# Fitting an antibody Fv to a dinitrogenase iron-molybdenum cofactor protein

An arginine on one of the target's loops is the landmark of this site, and both chains of the starting antibody reach toward it with acidic side chains. The target is a dinitrogenase iron-molybdenum cofactor protein from Enterobacterales, possibly a single domain of it. Every structure and binding effect described here is a computational prediction, with nothing measured.

Target sequence: MITAIPVNDDRVANHFTKASHLVLVDERGVELSRTENPALGADCSGKRKLVDLLVQQQVSRVVVRNIGERMLGKLLGHQIAVYQTDCGRRLFTELCDPDTRVLTELNKPEQGTPVL

Starting Fv: VH: DVQLQESGPGLVKPSQSLSLTCSVTGYSITSLNDWSWIRQFPGNKLEWMGYIERNGDTEFNPSLKSRFSITRDTSKNQFFLKLNSVTTEDTATYYCTRDQTKLGAMDFWGQGTSVTVSS VL: DIQLTQTTSSLSASLGDRVTISCRASQDIRNFLNWYQQKPDGTVKLLIYYSNRLQSGVPSRFTASGSGRDYSLAISNLEQEDIATYFCQQSYRNPETFGGGTKLEIK

Residues are numbered sequentially along each chain, without an antibody numbering scheme. Binder residues carry the label VH or VL, and all others belong to the target.

The landmark arginine is R89. In the starting model it forms salt bridges with VH D34, VH D99 and VL E96, and rests against VH Y51. CDR-H2 meets N8, D9, R11, N14 and R65, while CDR-L3 lies along D86, R90 and V102. Each mutant is built on the running best, initially the starting Fv, and compared with it.

## 1. VL F32Y

Once VL F32Y is adopted, the binder is predicted to hold the target about as well as before. The CDR-L1 phenylalanine lies against R90. Tyrosine keeps that contact, reaches E94 and hydrogen-bonds to the backbone of L91, while VL Y92 gains a hydrogen bond to R90.

Across the interface, however, VH E53 loses its salt bridge with R65 and VH D57 lets go of N14. The gains and losses plausibly cancel, and the starting Fv remains the running best.

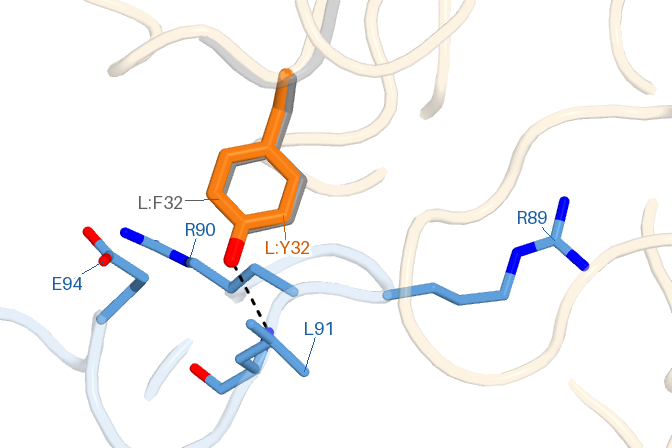
VL F32Y near target R89, R90, L91 and E94, with the old binder laid onto the new pose, the old side chain gray, the new one orange and target residues blue. These views use one predicted model apiece and draw its polar contacts as dashes; the discussion ignores those that don't recur across predictions.

## 2. VL N94D

It seems that VL N94D, when placed in the running best, is very unfavorable to predicted binding. This CDR-L3 asparagine only grazes D86 and G88, and with aspartate the model finds no dependable placement for the binder. The shape hardly changes, so a likely cause is the new negative charge beside the target's own D86. Asparagine stays.

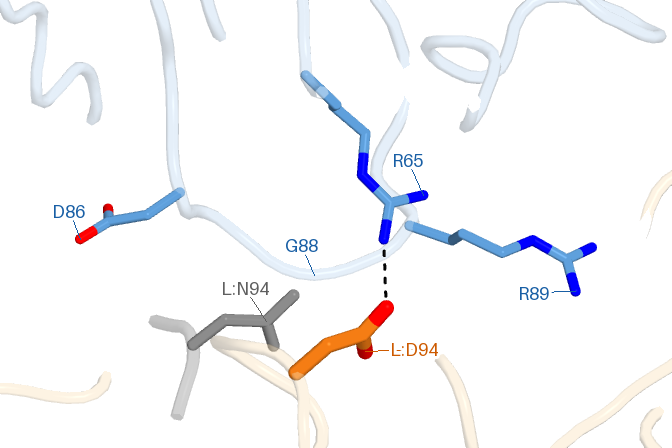
VL N94D with target R65, D86, G88 and R89.

## 3. VH N55S

If VH N55S is made, binding to the target is likely to be better. The CDR-H2 asparagine makes only glancing contact with N8, and serine is just as tentative with N8 and D9. Far from the substitution, VL R30 trades a salt bridge with D97 for a hydrogen bond to the backbone of target D99.

A smaller side chain may let the loop settle more comfortably, but the contacts do not clearly explain the gain. This mutant becomes the running best.

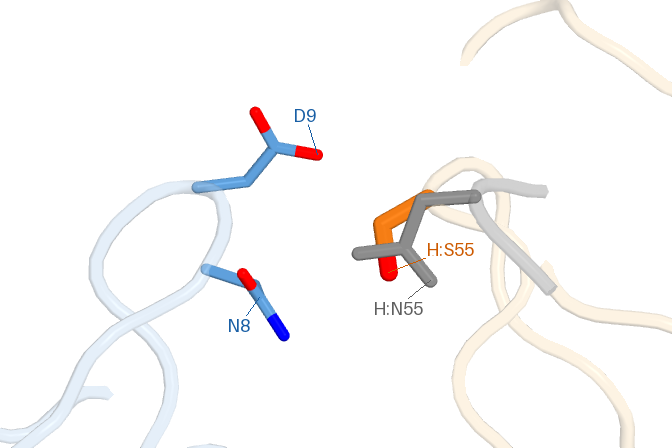
VH N55S beside target N8 and D9.

## 4. VL F32Y

Once VL F32Y is adopted alongside VH S55, the binder is predicted to bind more loosely. Here the phenylalanine only brushes R90, whereas tyrosine presses against R90 and E94 and hydrogen-bonds to both E94 and the L91 backbone.

The whole binder shifts, though. VH E53, VH D57 and VH T58's neighbor VH E59 pick up contacts with N8, H15 and N14 respectively, but VH E53 loses its close fit with R11 and its salt bridge with R65, and VH D99 no longer nestles against R89. In both backgrounds tried, the hydroxyl's local gains seem to come at the expense of VH contacts. Phenylalanine is retained.

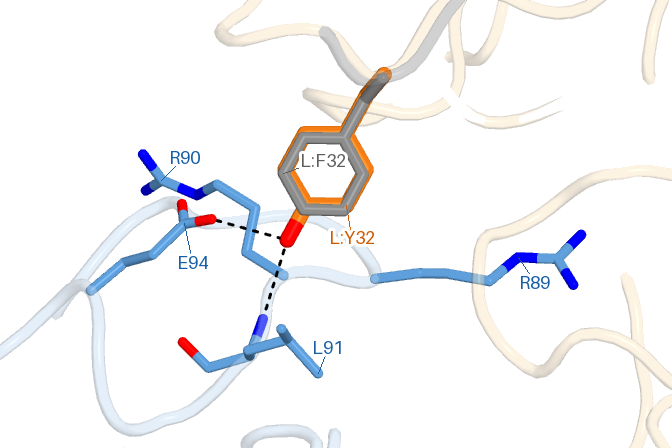
VL F32Y with target R89, R90, L91 and E94, the old binder laid onto the new pose.

## 5. VH Y51Q

Placed in the running best, VH Y51Q appears highly unfavorable to modelled binding. The CDR-H2 tyrosine lies against R89, and the glutamine mutant yields no reliable complex. A broad aromatic ring suits the flat, charged end of an arginine, and a flexible amide probably cannot offer the same support. The substitution is dropped.

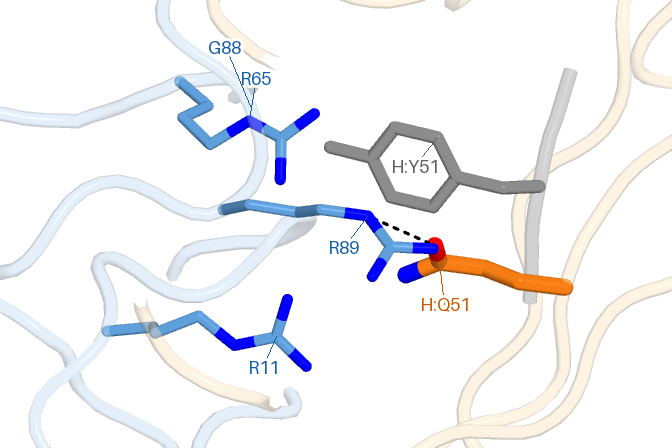
VH Y51Q among target R11, R65, G88 and R89.

## 6. VH D57Q

If VH D57Q is made, binding is expected to be much poorer. In the running best, this CDR-H2 aspartate hydrogen-bonds to N8 and the N14 backbone, sits against N14 and forms a salt bridge with R65. Glutamine keeps the bond to N8 but otherwise turns to K18, touching it and bonding to its backbone.

The salt bridge from VH E53 to R65 also goes, and VL R30 exchanges its bond to target D99 for contact with T100. A longer, neutral side chain seems unable to replace the short carboxylate, so aspartate stays.

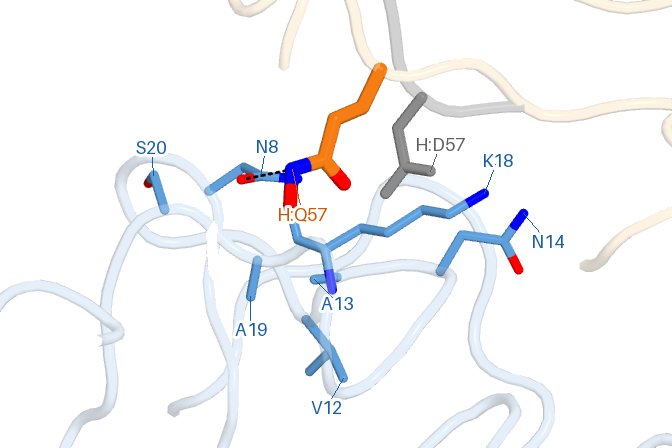
VH D57Q with target N8, V12, A13, N14, K18, A19 and S20.

## 7. VH G104L

With VH G104L adopted, the binder is predicted to bind far more loosely. This CDR-H3 glycine is just within reach of R89, and with leucine no trustworthy binding arrangement emerges. The added bulk may crowd the space around the arginine, or the loop may need glycine's backbone freedom. The running best is unchanged.

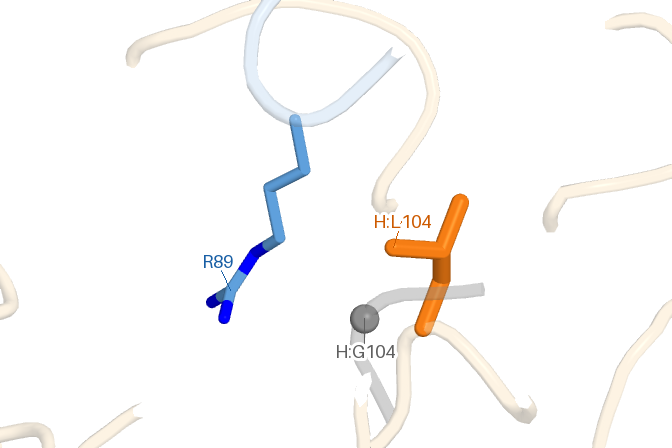
VH G104L near target R89, with the mutant laid onto the earlier design's pose.

## 8. VH E59T

It seems that VH E59T, when placed in the running best, is favorable to predicted binding. The CDR-H2 glutamate forms a salt bridge with R65, while threonine hydrogen-bonds to the same arginine and fits against it. VH E53 loses its own salt bridge with R65.

Charge pairing is therefore not automatically the best way to meet an arginine. A short, branched side chain may fit more snugly and give up less freedom of movement on binding. VH E59T joins VH N55S in the running best.

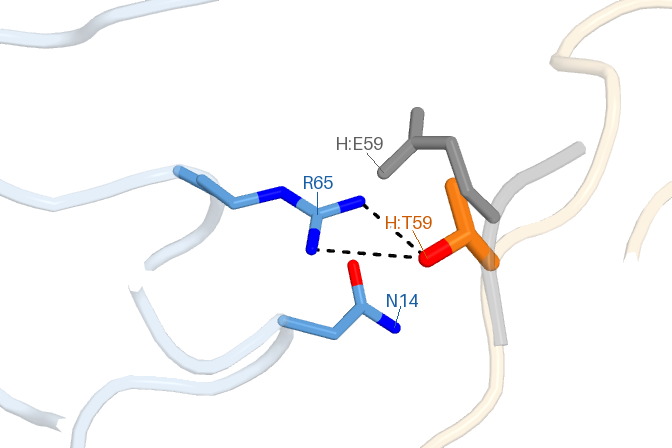
VH E59T with target N14 and R65.

## 9. VH D57G

If VH D57G is made, binding is likely to be far poorer. The aspartate now hydrogen-bonds to N8 and the N14 backbone, and without its side chain the model cannot settle on a convincing complex. Glycine and glutamine both fare badly, which suggests that aspartate's particular reach and bonding geometry help locate CDR-H2. It is kept.

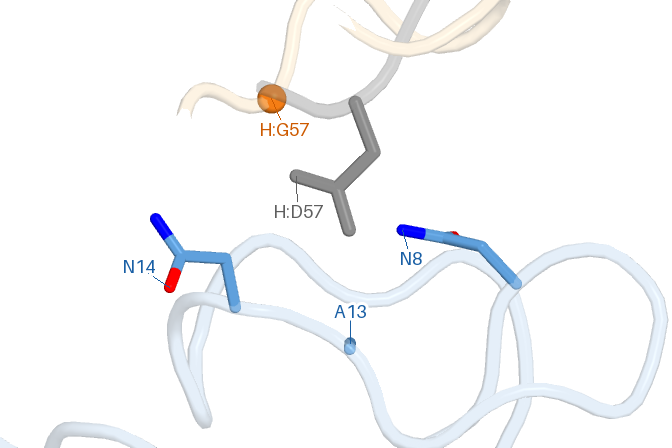
VH D57G beside target N8, A13 and N14.

## 10. VL N94H

Once VL N94H is adopted, the binder is predicted to bind much more tightly. In the running best, the asparagine holds D86 through a hydrogen bond between the two backbones. Histidine also bonds to D86 through its backbone, adds a side-chain hydrogen bond, and lays its ring against D86 and G88.

The contrast with VL N94D is instructive. The acidic D86 appears to welcome a hydrogen-bond donor and resist another acid, while G88, having no side chain, leaves room for a ring. This mutant becomes the running best.

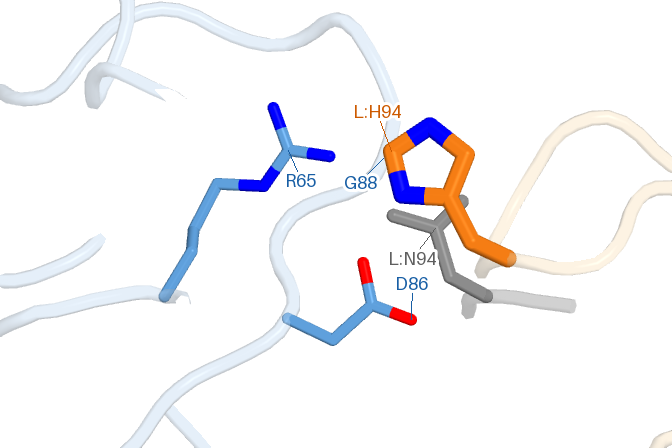
VL N94H with target R65, D86 and G88.

## 11. VH D99E

In the running best, VH D99E looks strongly unfavorable to computed binding. The CDR-H3 aspartate both nestles against R89 and forms a salt bridge with it. Glutamate preserves the bridge but loses the close fit. VH Y51 also parts from R89, and VL Y92 loses both its backbone hydrogen bond and its close contact with R90.

One extra methylene apparently disturbs the seating of the target loop, even with the charge conserved. Aspartate stays.

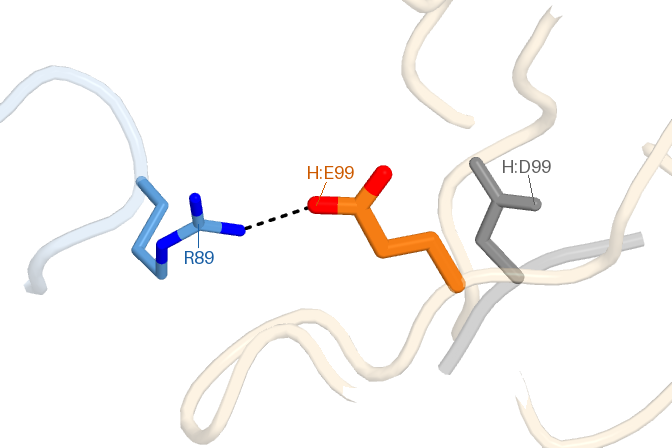
VH D99E and target R89.

## 12. VH G104L

If VH G104L is made in the current background, binding is again expected to be far poorer. Glycine still only skims R89, and leucine again leaves the binder without a credible placement. The substitutions adopted since the earlier attempt do not appear to make room for it, so glycine remains.

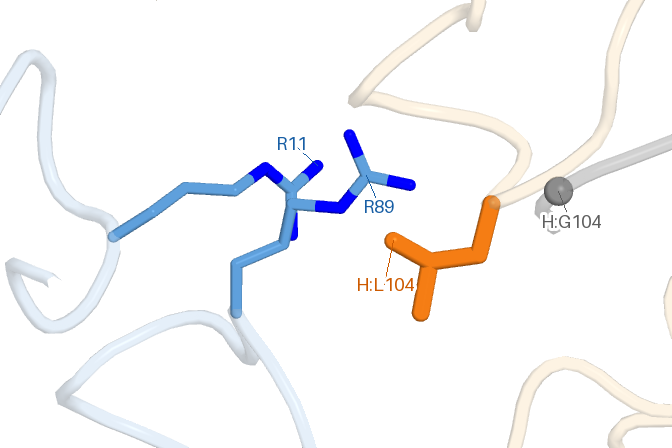
VH G104L with target R11 and R89.

## 13. VH Y51H

Once VH Y51H is adopted, the binder is predicted to bind much more loosely. Histidine lies against R89 as tyrosine does, but VL H94 loses its backbone and side-chain hydrogen bonds to D86.

Together with the glutamine result, this suggests that tyrosine's full size and shape matter, perhaps by holding the target loop where CDR-L3 can meet it. The substitution is set aside.

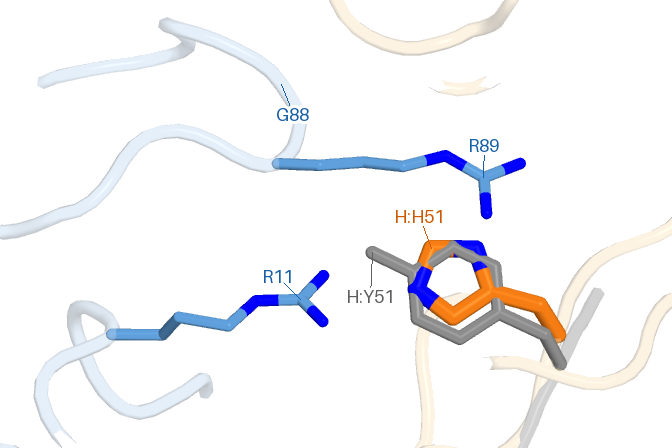
VH Y51H among target R11, G88 and R89.

## 14. VL R93F

It seems that VL R93F, when placed in the running best, is very unfavorable to predicted binding. This CDR-L3 arginine stretches along D86 and V102, whereas phenylalanine makes only faint contact with D86. Next door, VL H94 gives up its hydrogen bonds to D86 and bonds to R65 instead.

A long, flexible, positive side chain probably suits this partly acidic surface better than a rigid ring. Arginine is retained.

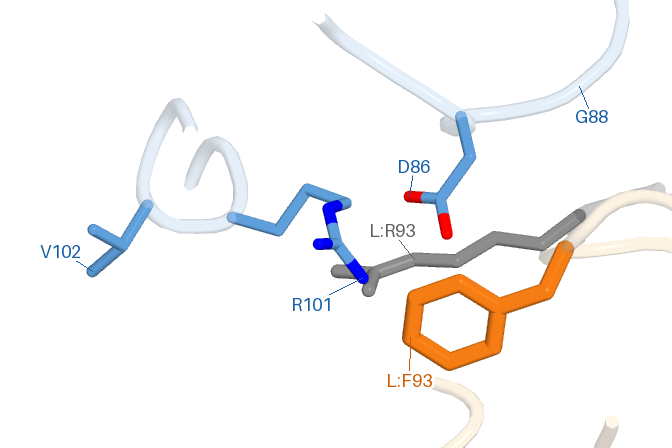
VL R93F with target D86, G88, R101 and V102.

## 15. VH D99N

If VH D99N is made, binding is likely to be much poorer. Asparagine is about the size of aspartate but neutral, and the salt bridge and close fit with R89 dwindle to a light touch. VH T101 gains contact with R11, but VL H94 loses its hydrogen bonds to D86.

Glutamate keeps the charge and asparagine keeps the length, yet the position appears to need both. The running best stands.

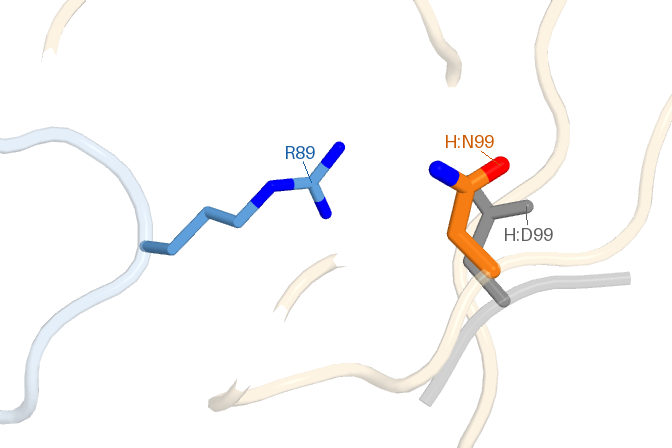
VH D99N and target R89.

## The best design

The best design overall carries VH N55S + VH E59T + VL N94H. It is predicted to bind far better than the starting Fv, and its interface is modelled with confidence.

Final Fv: VH: DVQLQESGPGLVKPSQSLSLTCSVTGYSITSLNDWSWIRQFPGNKLEWMGYIERSGDTTFNPSLKSRFSITRDTSKNQFFLKLNSVTTEDTATYYCTRDQTKLGAMDFWGQGTSVTVSS VL: DIQLTQTTSSLSASLGDRVTISCRASQDIRNFLNWYQQKPDGTVKLLIYYSNRLQSGVPSRFTASGSGRDYSLAISNLEQEDIATYFCQQSYRHPETFGGGTKLEIK

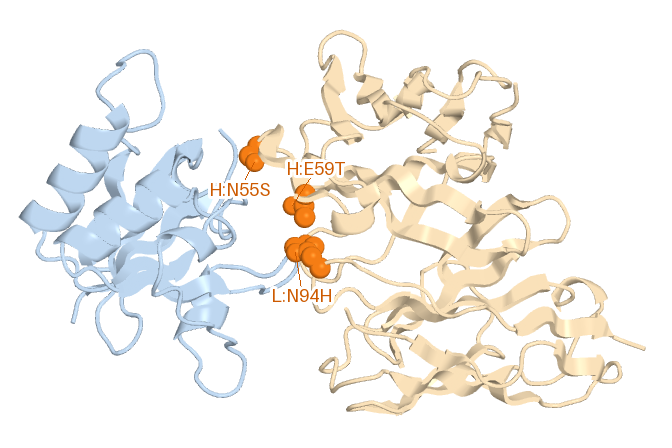
The whole final complex, with the target pale blue, the binder pale orange and the side chains that differ from the start as orange spheres.

## What this target wants from a binder

The predictions favor a closely fitted pocket for R89, with a short acid at VH 99, tyrosine at VH 51 and glycine at VH 104. VH D34 and VL E96 also form salt bridges with this arginine, and VH D34 and VH E53 pair with R11, although these positions were not varied.

Around D86 and G88, the models prefer histidine at VL 94, which combines hydrogen bonding with a flat surface, and arginine at VL 93, which reaches V102. Beside R90, phenylalanine at VL 32 does at least as well as tyrosine. In CDR-H2 they favor short polar side chains: aspartate at VH 57 for N8 and N14, threonine at VH 59 for R65, and serine at VH 55.

The predictions argue against an acid at VL 94, a phenyl ring at VL 93, bulk at VH 104, a smaller side chain at VH 51, and changes of length or charge at VH 57 and VH 99. They also discourage judging a substitution by its own contacts alone, since a local gain can come with losses on the other chain.